An arginine on a loop of RNA 2',3'-cyclic phosphodiesterase stands out at this binding site, surrounded by acidic and nonpolar side chains from a 75-residue minibinder. All structures here are predictions, and every binding outcome is inferred from them, with nothing measured.

Target sequence: MRLFLALTPPLAFRQRLGALADRLQAELGGRRIPDTNLHLTLAFLGEQDSETSERLTAWLHNLEVFPSSLELDHLGQFTRPGIVWIGPQHPPDTLLELRAGLSRTLSSMGIAHQPHRHFMPHISLLRKVHSPVLQATHLPEGGLRWHYDQVHLVQSTLTSTGSHYLCLASSTLSRR

Starting binder: MSKELEEALDNLYEDFVELGWVNKNDFFSVLLKLAPDYKEEIEELREYFEGYNDEQFKIKIEELLDEKEAEFERQ

Predicted structure:
């Protein structure tokens, strides 16, 4: 199974991201990332067996993720695939601390993943955009604020038409 | 390289970039599942990358895909 750990937007926030992606597509072209695929990857884990998936699920059930917020105020691009994305200009310490904790646990389990120093949080909105001129006016005034309180273990299945994501497990909601 | 294999390469590369990591062995394993009819061409690519580590592989696959894209645009 190809697995990753992610933050996933709740429906209302997902709709706001989708509206932004639609507006950007109308101006820049490219292919729209489907709403069901909008996410922020915390760690890609690659191919894993069922035993590892079960270990991750058990660990994730005991992981406490405190409610936090993330300001999405920067548009960027990965040039080669032509991916246009939104992310934080300055990732907050709460997000960086969450990612660092995940990285330590993954290392203790012997699971290879991208080093924490290379973590660049983003949400992909479009792909195959080859001549973008990104402007600050493309963002909604004040950016987008995302409230999150769970980490998800997600399975990726790649087909000829794109990726399908299935949430396998989620961290437990903290008691207030 | 066939058009179908190039599309599978593009889709797979985009997925790896979006997820933030490229593993050479996982890449070829998934590519064989996506484009099984092109097994011989895929094995030639695998042999070409035999001595590459994952970081070198990422750089070189990007260059290969850029070259194919540039050829298409010039036509």
């Amino acid at each position: 199974m190809r697995l990753f750990l992610a933050l996933t937007p709740p429906l209302a926030f997902r709709q706001r991201l989708g509206a932004l992606a639609d507006r950007l597509q109308a101006e820049l072209g490219g292919r729209r990332i489907p709403d069901t695929n909008l996410h922020l990857t915390l760690a890609f884990l690659g191919e894993q067996d069922s035993e590892t998936s079960e270990r991750l699920t058990a660990w994730l059930h005991n992981l406490e993720v405190f409610p936090s917020s993330l300001e999405l105020d920067h548009l960027g691009q990965f040039t080669r695939p032509g991916i246009v994305w939104i992310g934080p200009q300055h990732p907050p310490d709460t997000l960086l601390e969450l990612r660092a904790g995940l990285s330590r646990t993954l290392s203790s389990m012997g699971i290879a993943h991208q080093p924490h120093r290379h973590f660049m949080p983003h949400i992909s909105l479009l792909r195959k955009v080859h001549s973008p001129v990104l402007q600050a006016t493309h963002l909604p005034e004040g950016g987008l604020r995302w409230h999150y309180d769970q980490v998800h273990l997600v399975q990726s299945t790649l087909t000829s038409t794109g990726s399908h994501y299935l949430c396998l497990a989620s961290s437990t909601l903290s008691r207030r | 390289m066939s058009k179908e294999l190039e599309e599978a390469l593009d889709n797979l590369y985009e997925d790896f970039v979006e997820l933030g990591w490229v593993n050479k062995n996982d890449f070829f394993s998934v590519l064989l599942k996506l484009a099984p009819d092109y097994k011989e061409e895929i094995e030639e690519l695998r042999e070409y990358f035999e001595g590459y580590n994952d970081e070198q592989f990422k750089i070189k696959i990007e260059e290969l895909l850029d070259e194919k894209e540039a050829e298409f645009e010039r036509q």

That arginine is the target's Arg80, which forms a basic region with Arg127 and Lys128. The target also offers Arg2 and nonpolar surfaces at Phe44 and Leu158. The binder lays helix 1 across the site, with the following loop near Phe44, helix 2 near Arg2 and helix 4 beside Arg80. Each step makes one or more swaps in the parent, meaning the best design so far, and is compared with it.

## Step 1: Asp66Glu

Asp66, on the binder's helix 4, forms a salt bridge with target Arg80. Lengthening it to glutamate leaves the modelled interaction about the same, and the parent stays. Glu66 only grazes Arg80, and binder Glu14 loses its packing against target Arg127, which suggests that neither contact is decisive here.

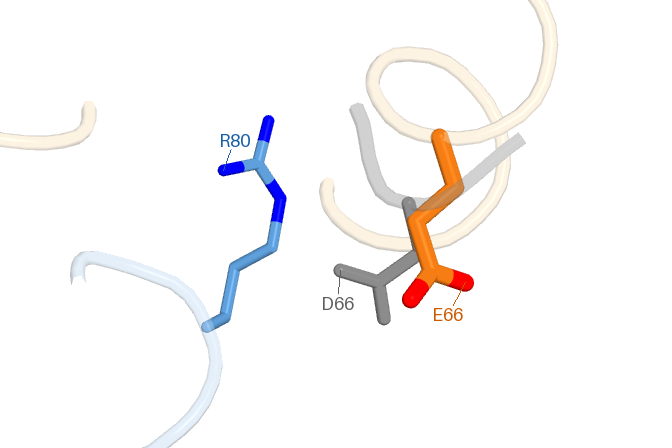
Asp66Glu beside target Arg80, with the old side chain in gray, the new one in orange and target residues in blue. Dashes in these pictures mark polar contacts in a single prediction; some don't hold up in repeat predictions, and the text doesn't count them.

## Step 2: Asn11Val

Valine replaces Asn11, a helix 1 residue in faint contact with target Leu158 and Ser160. Predicted binding is essentially unchanged, so the swap is set aside. Val11 rests against Leu158, as suits a nonpolar side chain, but binder Asp26 loses its salt bridge to target Arg2. The gain and loss may cancel.

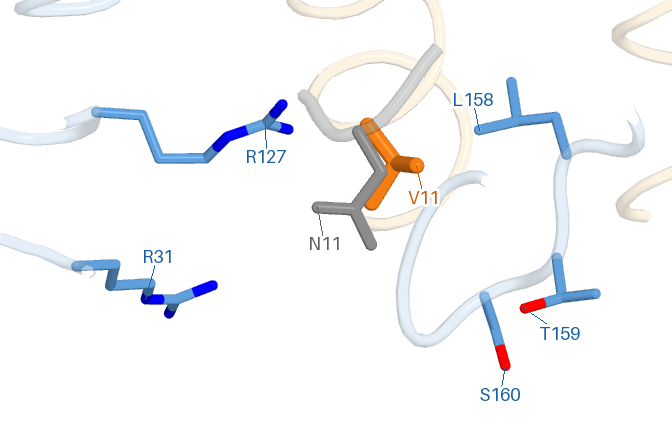
Asn11Val with target Leu158, Thr159 and Ser160.

## Step 3: Leu65Trp

Leu65 on helix 4 lies against target Arg80 and is swapped for tryptophan. The variant is neither a better nor a poorer predicted binder and is not kept. Trp65 still covers Arg80 and adds a hydrogen bond to its backbone. Possibly offsetting this, binder Asp10 loses its salt bridges to target Arg80 and Lys128, and binder Glu14 its packing with target Arg127.

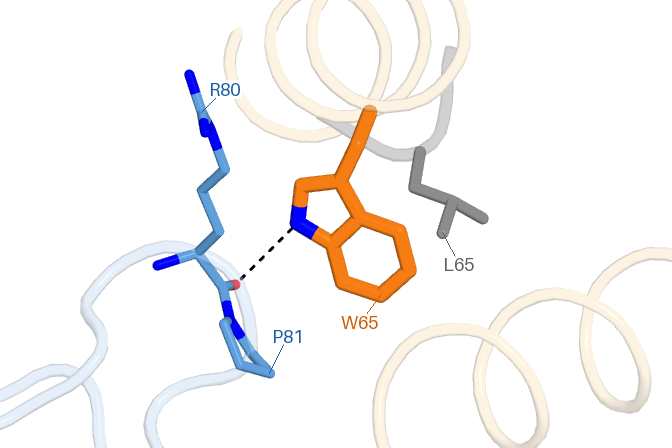
Leu65Trp next to target Arg80 and Pro81.

## Step 4: Asp15Lys

Asp15 on helix 1 pairs with target Arg2, lies against Leu158 and hydrogen-bonds to Ser163. With lysine in its place, the modelled interaction gets weaker, and aspartate stays. The variant cannot be placed reliably on the target, so its contacts are unknown. A likely cause is that a positive side chain turns attraction to Arg2 into repulsion.

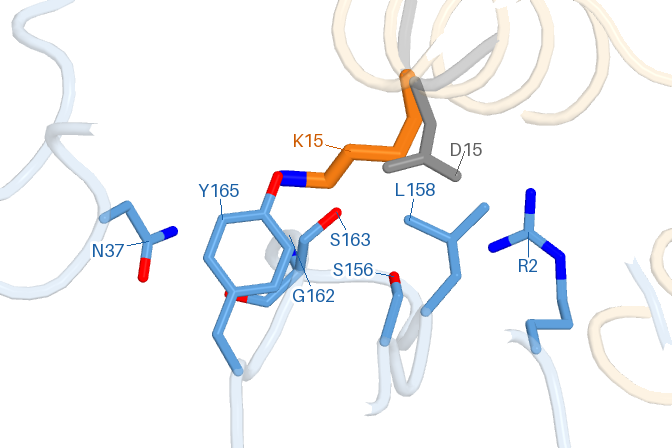
Asp15Lys, with the variant laid onto the parent's pose, near target Arg2, Leu158 and Ser163.

## Step 5: Glu18Asp

This swap shortens Glu18, which sits late in helix 1 against target His39 and Ser124. The result is a better predicted binder and becomes the parent. Asp18 touches target Ile83 and hydrogen-bonds to His122 and Ser124, with a backbone hydrogen bond to His122 as well. Since the charge is unchanged, the benefit probably comes from fit, with the shorter side chain holding its carboxylate where these polar partners can reach it.

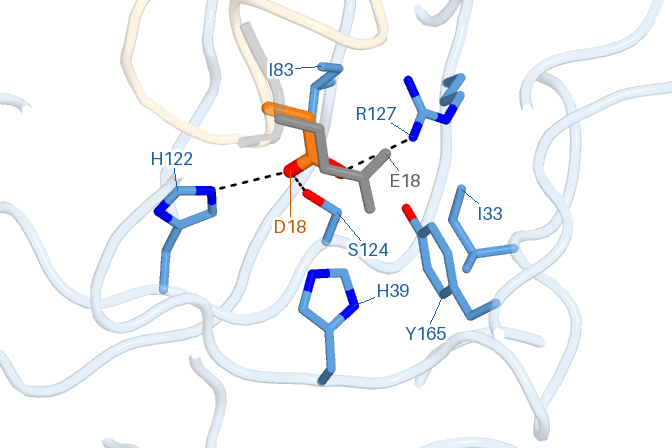
Glu18Asp among target His39, Ile83, His122 and Ser124.

## Step 6: Leu65Asp

In this parent, binder Leu65 only brushes target Arg80. Changing it to aspartate weakens the modelled interaction, so leucine remains. Asp65 does form a salt bridge with Arg80, but binder Asp10 loses its own bridge to that arginine and binder Tyr13 no longer rests on it. Binder Glu14 also leaves target Ile83. The added acid may compete for an arginine that already has partners.

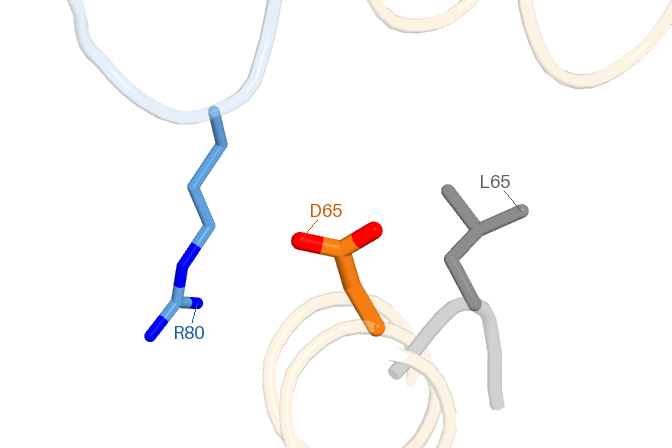
Leu65Asp at target Arg80, with the old binder laid onto the new pose.

## Step 7: Leu65Tyr

The same leucine, at the fringe of target Arg80, now becomes tyrosine. Predicted binding holds level, and the parent is retained. Tyr65 lies against target Arg80 and Pro81, and binder Glu62 and Asp66 gain contact with Arg80, including a salt bridge from Glu62. However, binder Asp10 loses its salt bridges and Glu14 its contact with target Ile83. Helix 4 seems to gain at the expense of helix 1.

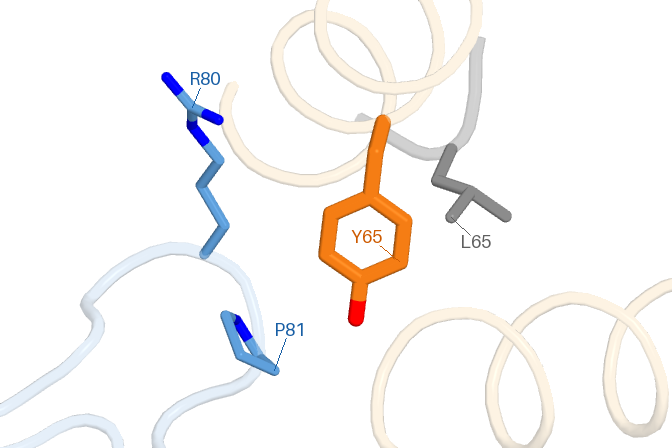
Leu65Tyr with target Arg80 and Pro81.

## Step 8: Phe16Leu

Phe16 on helix 1 touches target Arg2 and Phe44. When it is swapped for leucine, the modelled interaction gets stronger, and the change is carried forward. Leu16 keeps the contact with Phe44 and gives up the one with Arg2. A smaller side chain may sit more easily here than a rigid ring, though the contacts alone do not explain the gain.

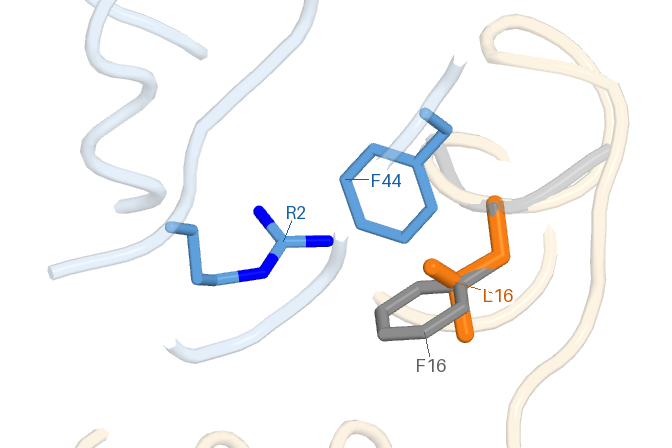
Phe16Leu near target Arg2 and Phe44.

## Step 9: Glu6Phe

Phenylalanine replaces Glu6, early in helix 1, which has no consistent contact with the target. This variant is a much better predicted binder and takes over as the parent. Phe6 only skims target Arg80, while binder Glu62 now settles against that arginine. These modest changes do not account for so large a gain. The ring might help organize the binder around Arg80, or removing the acid might matter.

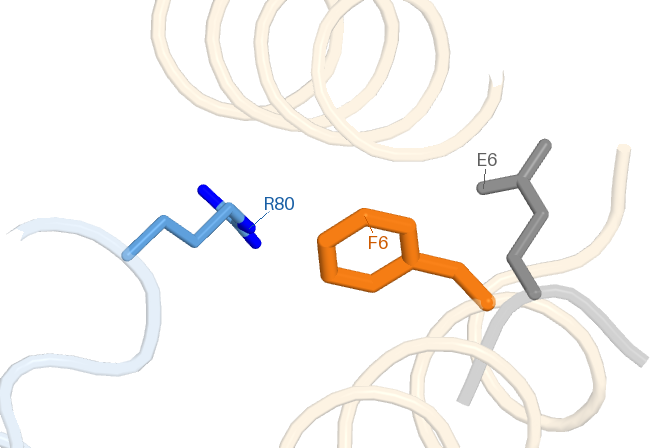
Glu6Phe and target Arg80.

## Step 10: Val30Leu, Lys33Glu and Asp66Glu

On helix 2, Val30 touches target Arg2 and Lys33 just reaches target Glu47, while on helix 4 Asp66 pairs with target Arg80. They become leucine, glutamate and glutamate, respectively. The modelled interaction gets much weaker, and none of the swaps is kept.

Leu30 contacts target Arg2 and Phe44, and Glu66 keeps the salt bridge, but Glu33 puts a negative charge near Glu47. In the binder's loop, Gly20 loses its backbone hydrogen bond to target Gln114, and Trp21 comes off target Phe44 and Ala112. Repulsion or crowding at Phe44 could be responsible, but the swaps' effects cannot be separated.

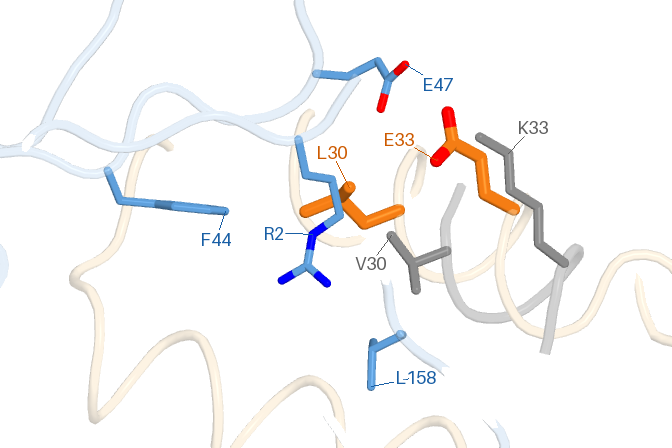
Val30Leu and Lys33Glu with target Arg2, Phe44, Glu47 and Leu158.

## Step 11: Leu65Tyr

Tyrosine again replaces binder Leu65, which leans on target Arg80 in a parent now carrying Phe6 and Leu16. The variant is a far poorer predicted binder and is dropped. Tyr65 also leans on Arg80, but binder Asp10 loses its salt bridge to it. That bridge was also lost in step 7 without a net penalty, so it is an incomplete explanation. Tyr65 and Phe6 may compete for room around the arginine. The effect of a swap can depend on the parent that receives it.

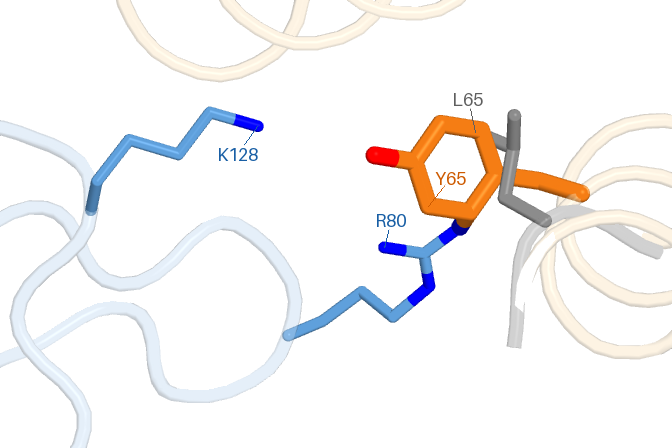
Leu65Tyr near target Arg80 and Lys128.

## Step 12: Trp21Tyr

Trp21, in the loop after helix 1, spreads across target Phe44, Ala112, His113 and Gln114. Swapping it for tyrosine makes the modelled interaction much weaker, and tryptophan stays. Tyr21 keeps the other contacts but no longer reaches Ala112. The larger, fused rings of tryptophan probably cover this surface more completely.

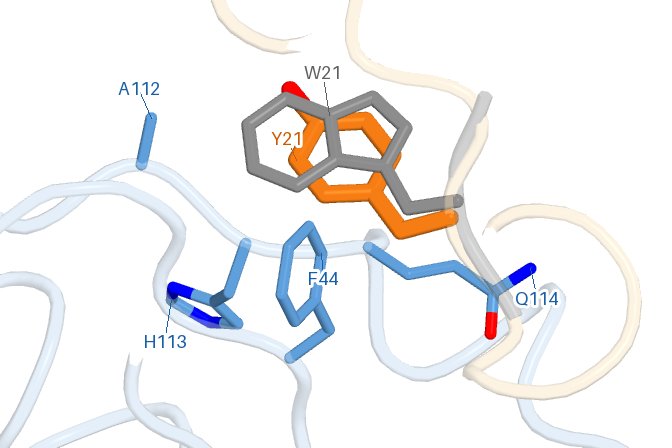
Trp21Tyr against target Phe44, Ala112, His113 and Gln114.

## Step 13: Asp10Glu

Asp10 on helix 1 forms salt bridges with target Arg80 and Lys128. Extending it to glutamate gives a much poorer predicted binder, so the parent stands. Both bridges survive, but binder Glu14 loses its packing with target Ile83 and Arg127, and binder Gly20 its hydrogen bond to target Gln114. New contacts link binder Val22 to target Phe44 and Leu45, and binder Asp26 to the backbone of target Glu47. Keeping the bridges with a longer side chain may shift the binder into a less favorable position.

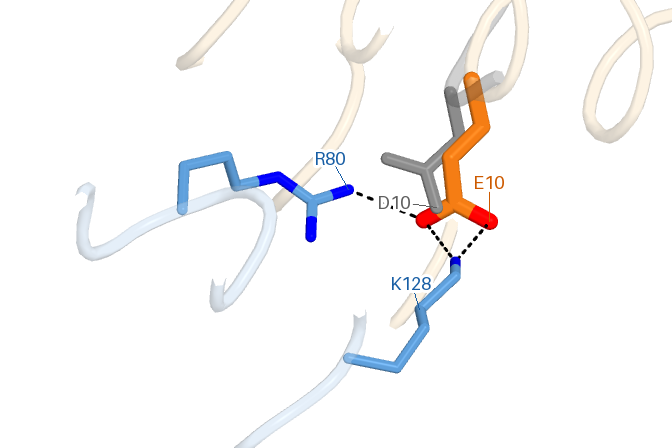
Asp10Glu with target Arg80 and Lys128.

## Step 14: Asp66Leu

Leucine takes the place of binder Asp66, removing the charge that pairs with target Arg80. The modelled interaction is about as strong as before, and the swap is not adopted. Leu66 makes only glancing contact with Arg80, while binder Tyr13 gains contact with target Pro81. As in step 1, the salt bridge from this position appears dispensable.

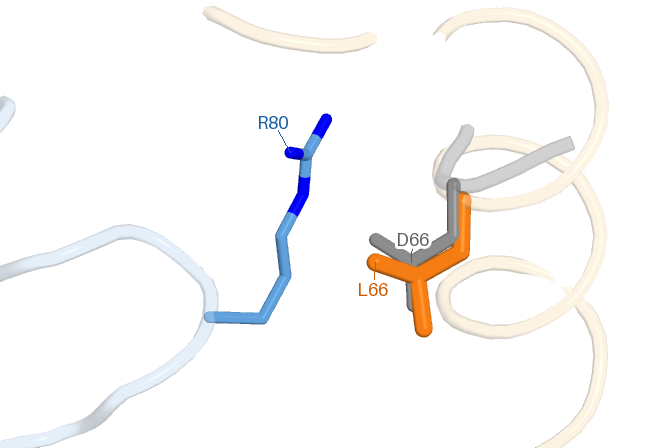
Asp66Leu beside target Arg80.

## Step 15: Leu12Val, Leu16Gln and Phe72Leu

On helix 1, Leu12 rests on target Leu158 and Leu16 on target Phe44, while Phe72 on helix 4 has no lasting target contact. They become valine, glutamine and leucine, respectively. Together the swaps make a better predicted binder, and all three pass into the parent.

Val12 now only grazes Leu158, Gln16 lightly touches target Arg2 and Phe44, and Leu72 stays off the interface. These lighter contacts do not explain the gain, and no single swap can be credited. Step 8 is at least consistent with position 16 not needing a bulky hydrophobic group.

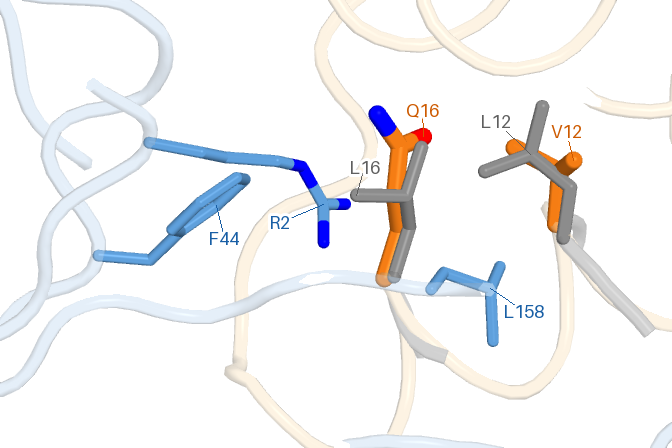
Leu16Gln and Leu12Val with target Arg2, Phe44 and Leu158.

## Step 16: Asp66Glu

Binder Asp66 still pairs with target Arg80, and glutamate is tried again in this parent. Predicted binding hardly moves, so aspartate remains. Glu66 is left at the edge of Arg80 without a salt bridge, again suggesting that this position contributes little.

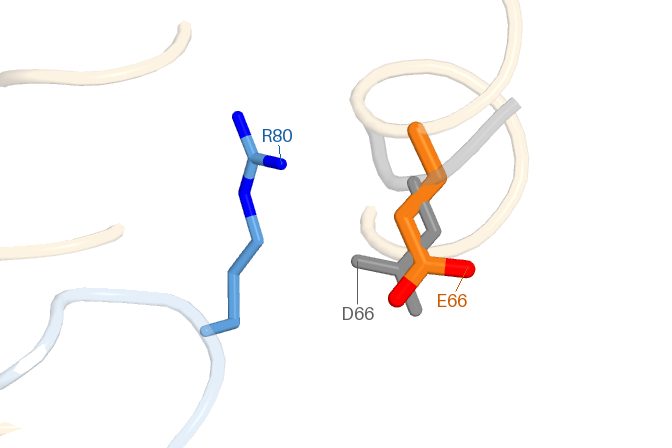
Asp66Glu next to target Arg80.

## Step 17: Trp21Glu

Glutamate replaces the binder's loop residue Trp21, which covers target Phe44, Ala112, His113 and Gln114. The modelled interaction gets weaker, and the parent is kept. Glu21 touches Phe44 and hydrogen-bonds to the backbone of Gln114, but gives up Ala112 and His113. Binder Asp18 trades its hydrogen bonds to target His122 for one to Tyr165, which binder Leu19 also meets, and binder Glu14 leaves target Ile83. As with tyrosine, reduced coverage is a likely cause, here apparently unsettling helix 1 too.

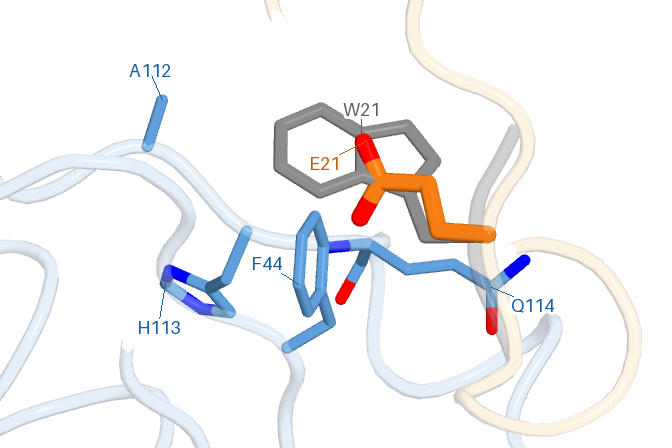
Trp21Glu with target Phe44, Ala112, His113 and Gln114.

## The best design

The variant from step 15 ranks highest and is a far better predicted binder than the start. It carries Glu6Phe, Leu12Val, Phe16Gln (by way of leucine), Glu18Asp and Phe72Leu, and its interface is predicted with confidence.

Final binder: MSKELFEALDNVYEDQVDLGWVNKNDFFSVLLKLAPDYKEEIEELREYFEGYNDEQFKIKIEELLDEKEAELERQ

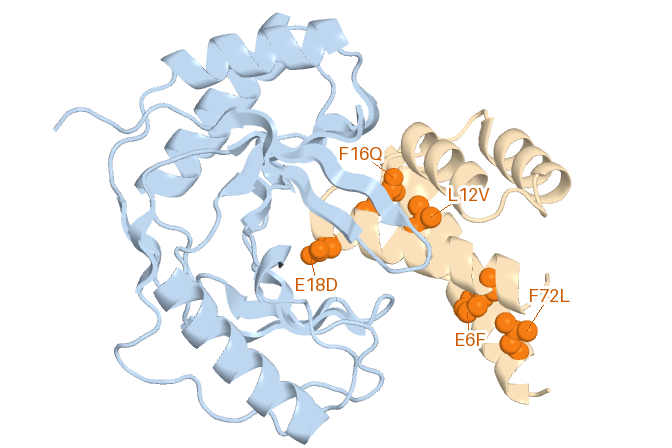
The final complex, with the target in pale blue, the binder in pale orange and side chains that differ from the start as orange spheres.

## What this target wants

The predictions favor precisely placed acids on the binder's helix 1. Asp10 faces target Arg80 and Lys128, Glu14 faces Arg127 and Lys128, Asp15 faces Arg2, and Asp18 hydrogen-bonds to His122 and Ser124. Length matters as well as charge, since aspartate outranks glutamate at both 10 and 18.

They also favor tryptophan at binder position 21, spanning target Phe44 and the Ala112 to Gln114 loop. Binder Val17, Leu19, Val30 and Leu34 supply further nonpolar contacts, though none is varied alone. Phenylalanine is strongly preferred to glutamate at position 6 despite little direct contact, and position 16 does well with something smaller than phenylalanine. Position 66 is tolerant, while nothing tried at 65 improves on leucine.

The predictions argue against a positive charge at binder position 15, a smaller side chain at 21, and aspartate at 65, or tyrosine there once Phe6 and Leu16 are present. Less certainly, they disfavor extra bulk at 30 combined with an acid facing target Glu47. Around target Arg80, they favor preserving the existing partners, because a new contact there often displaces another.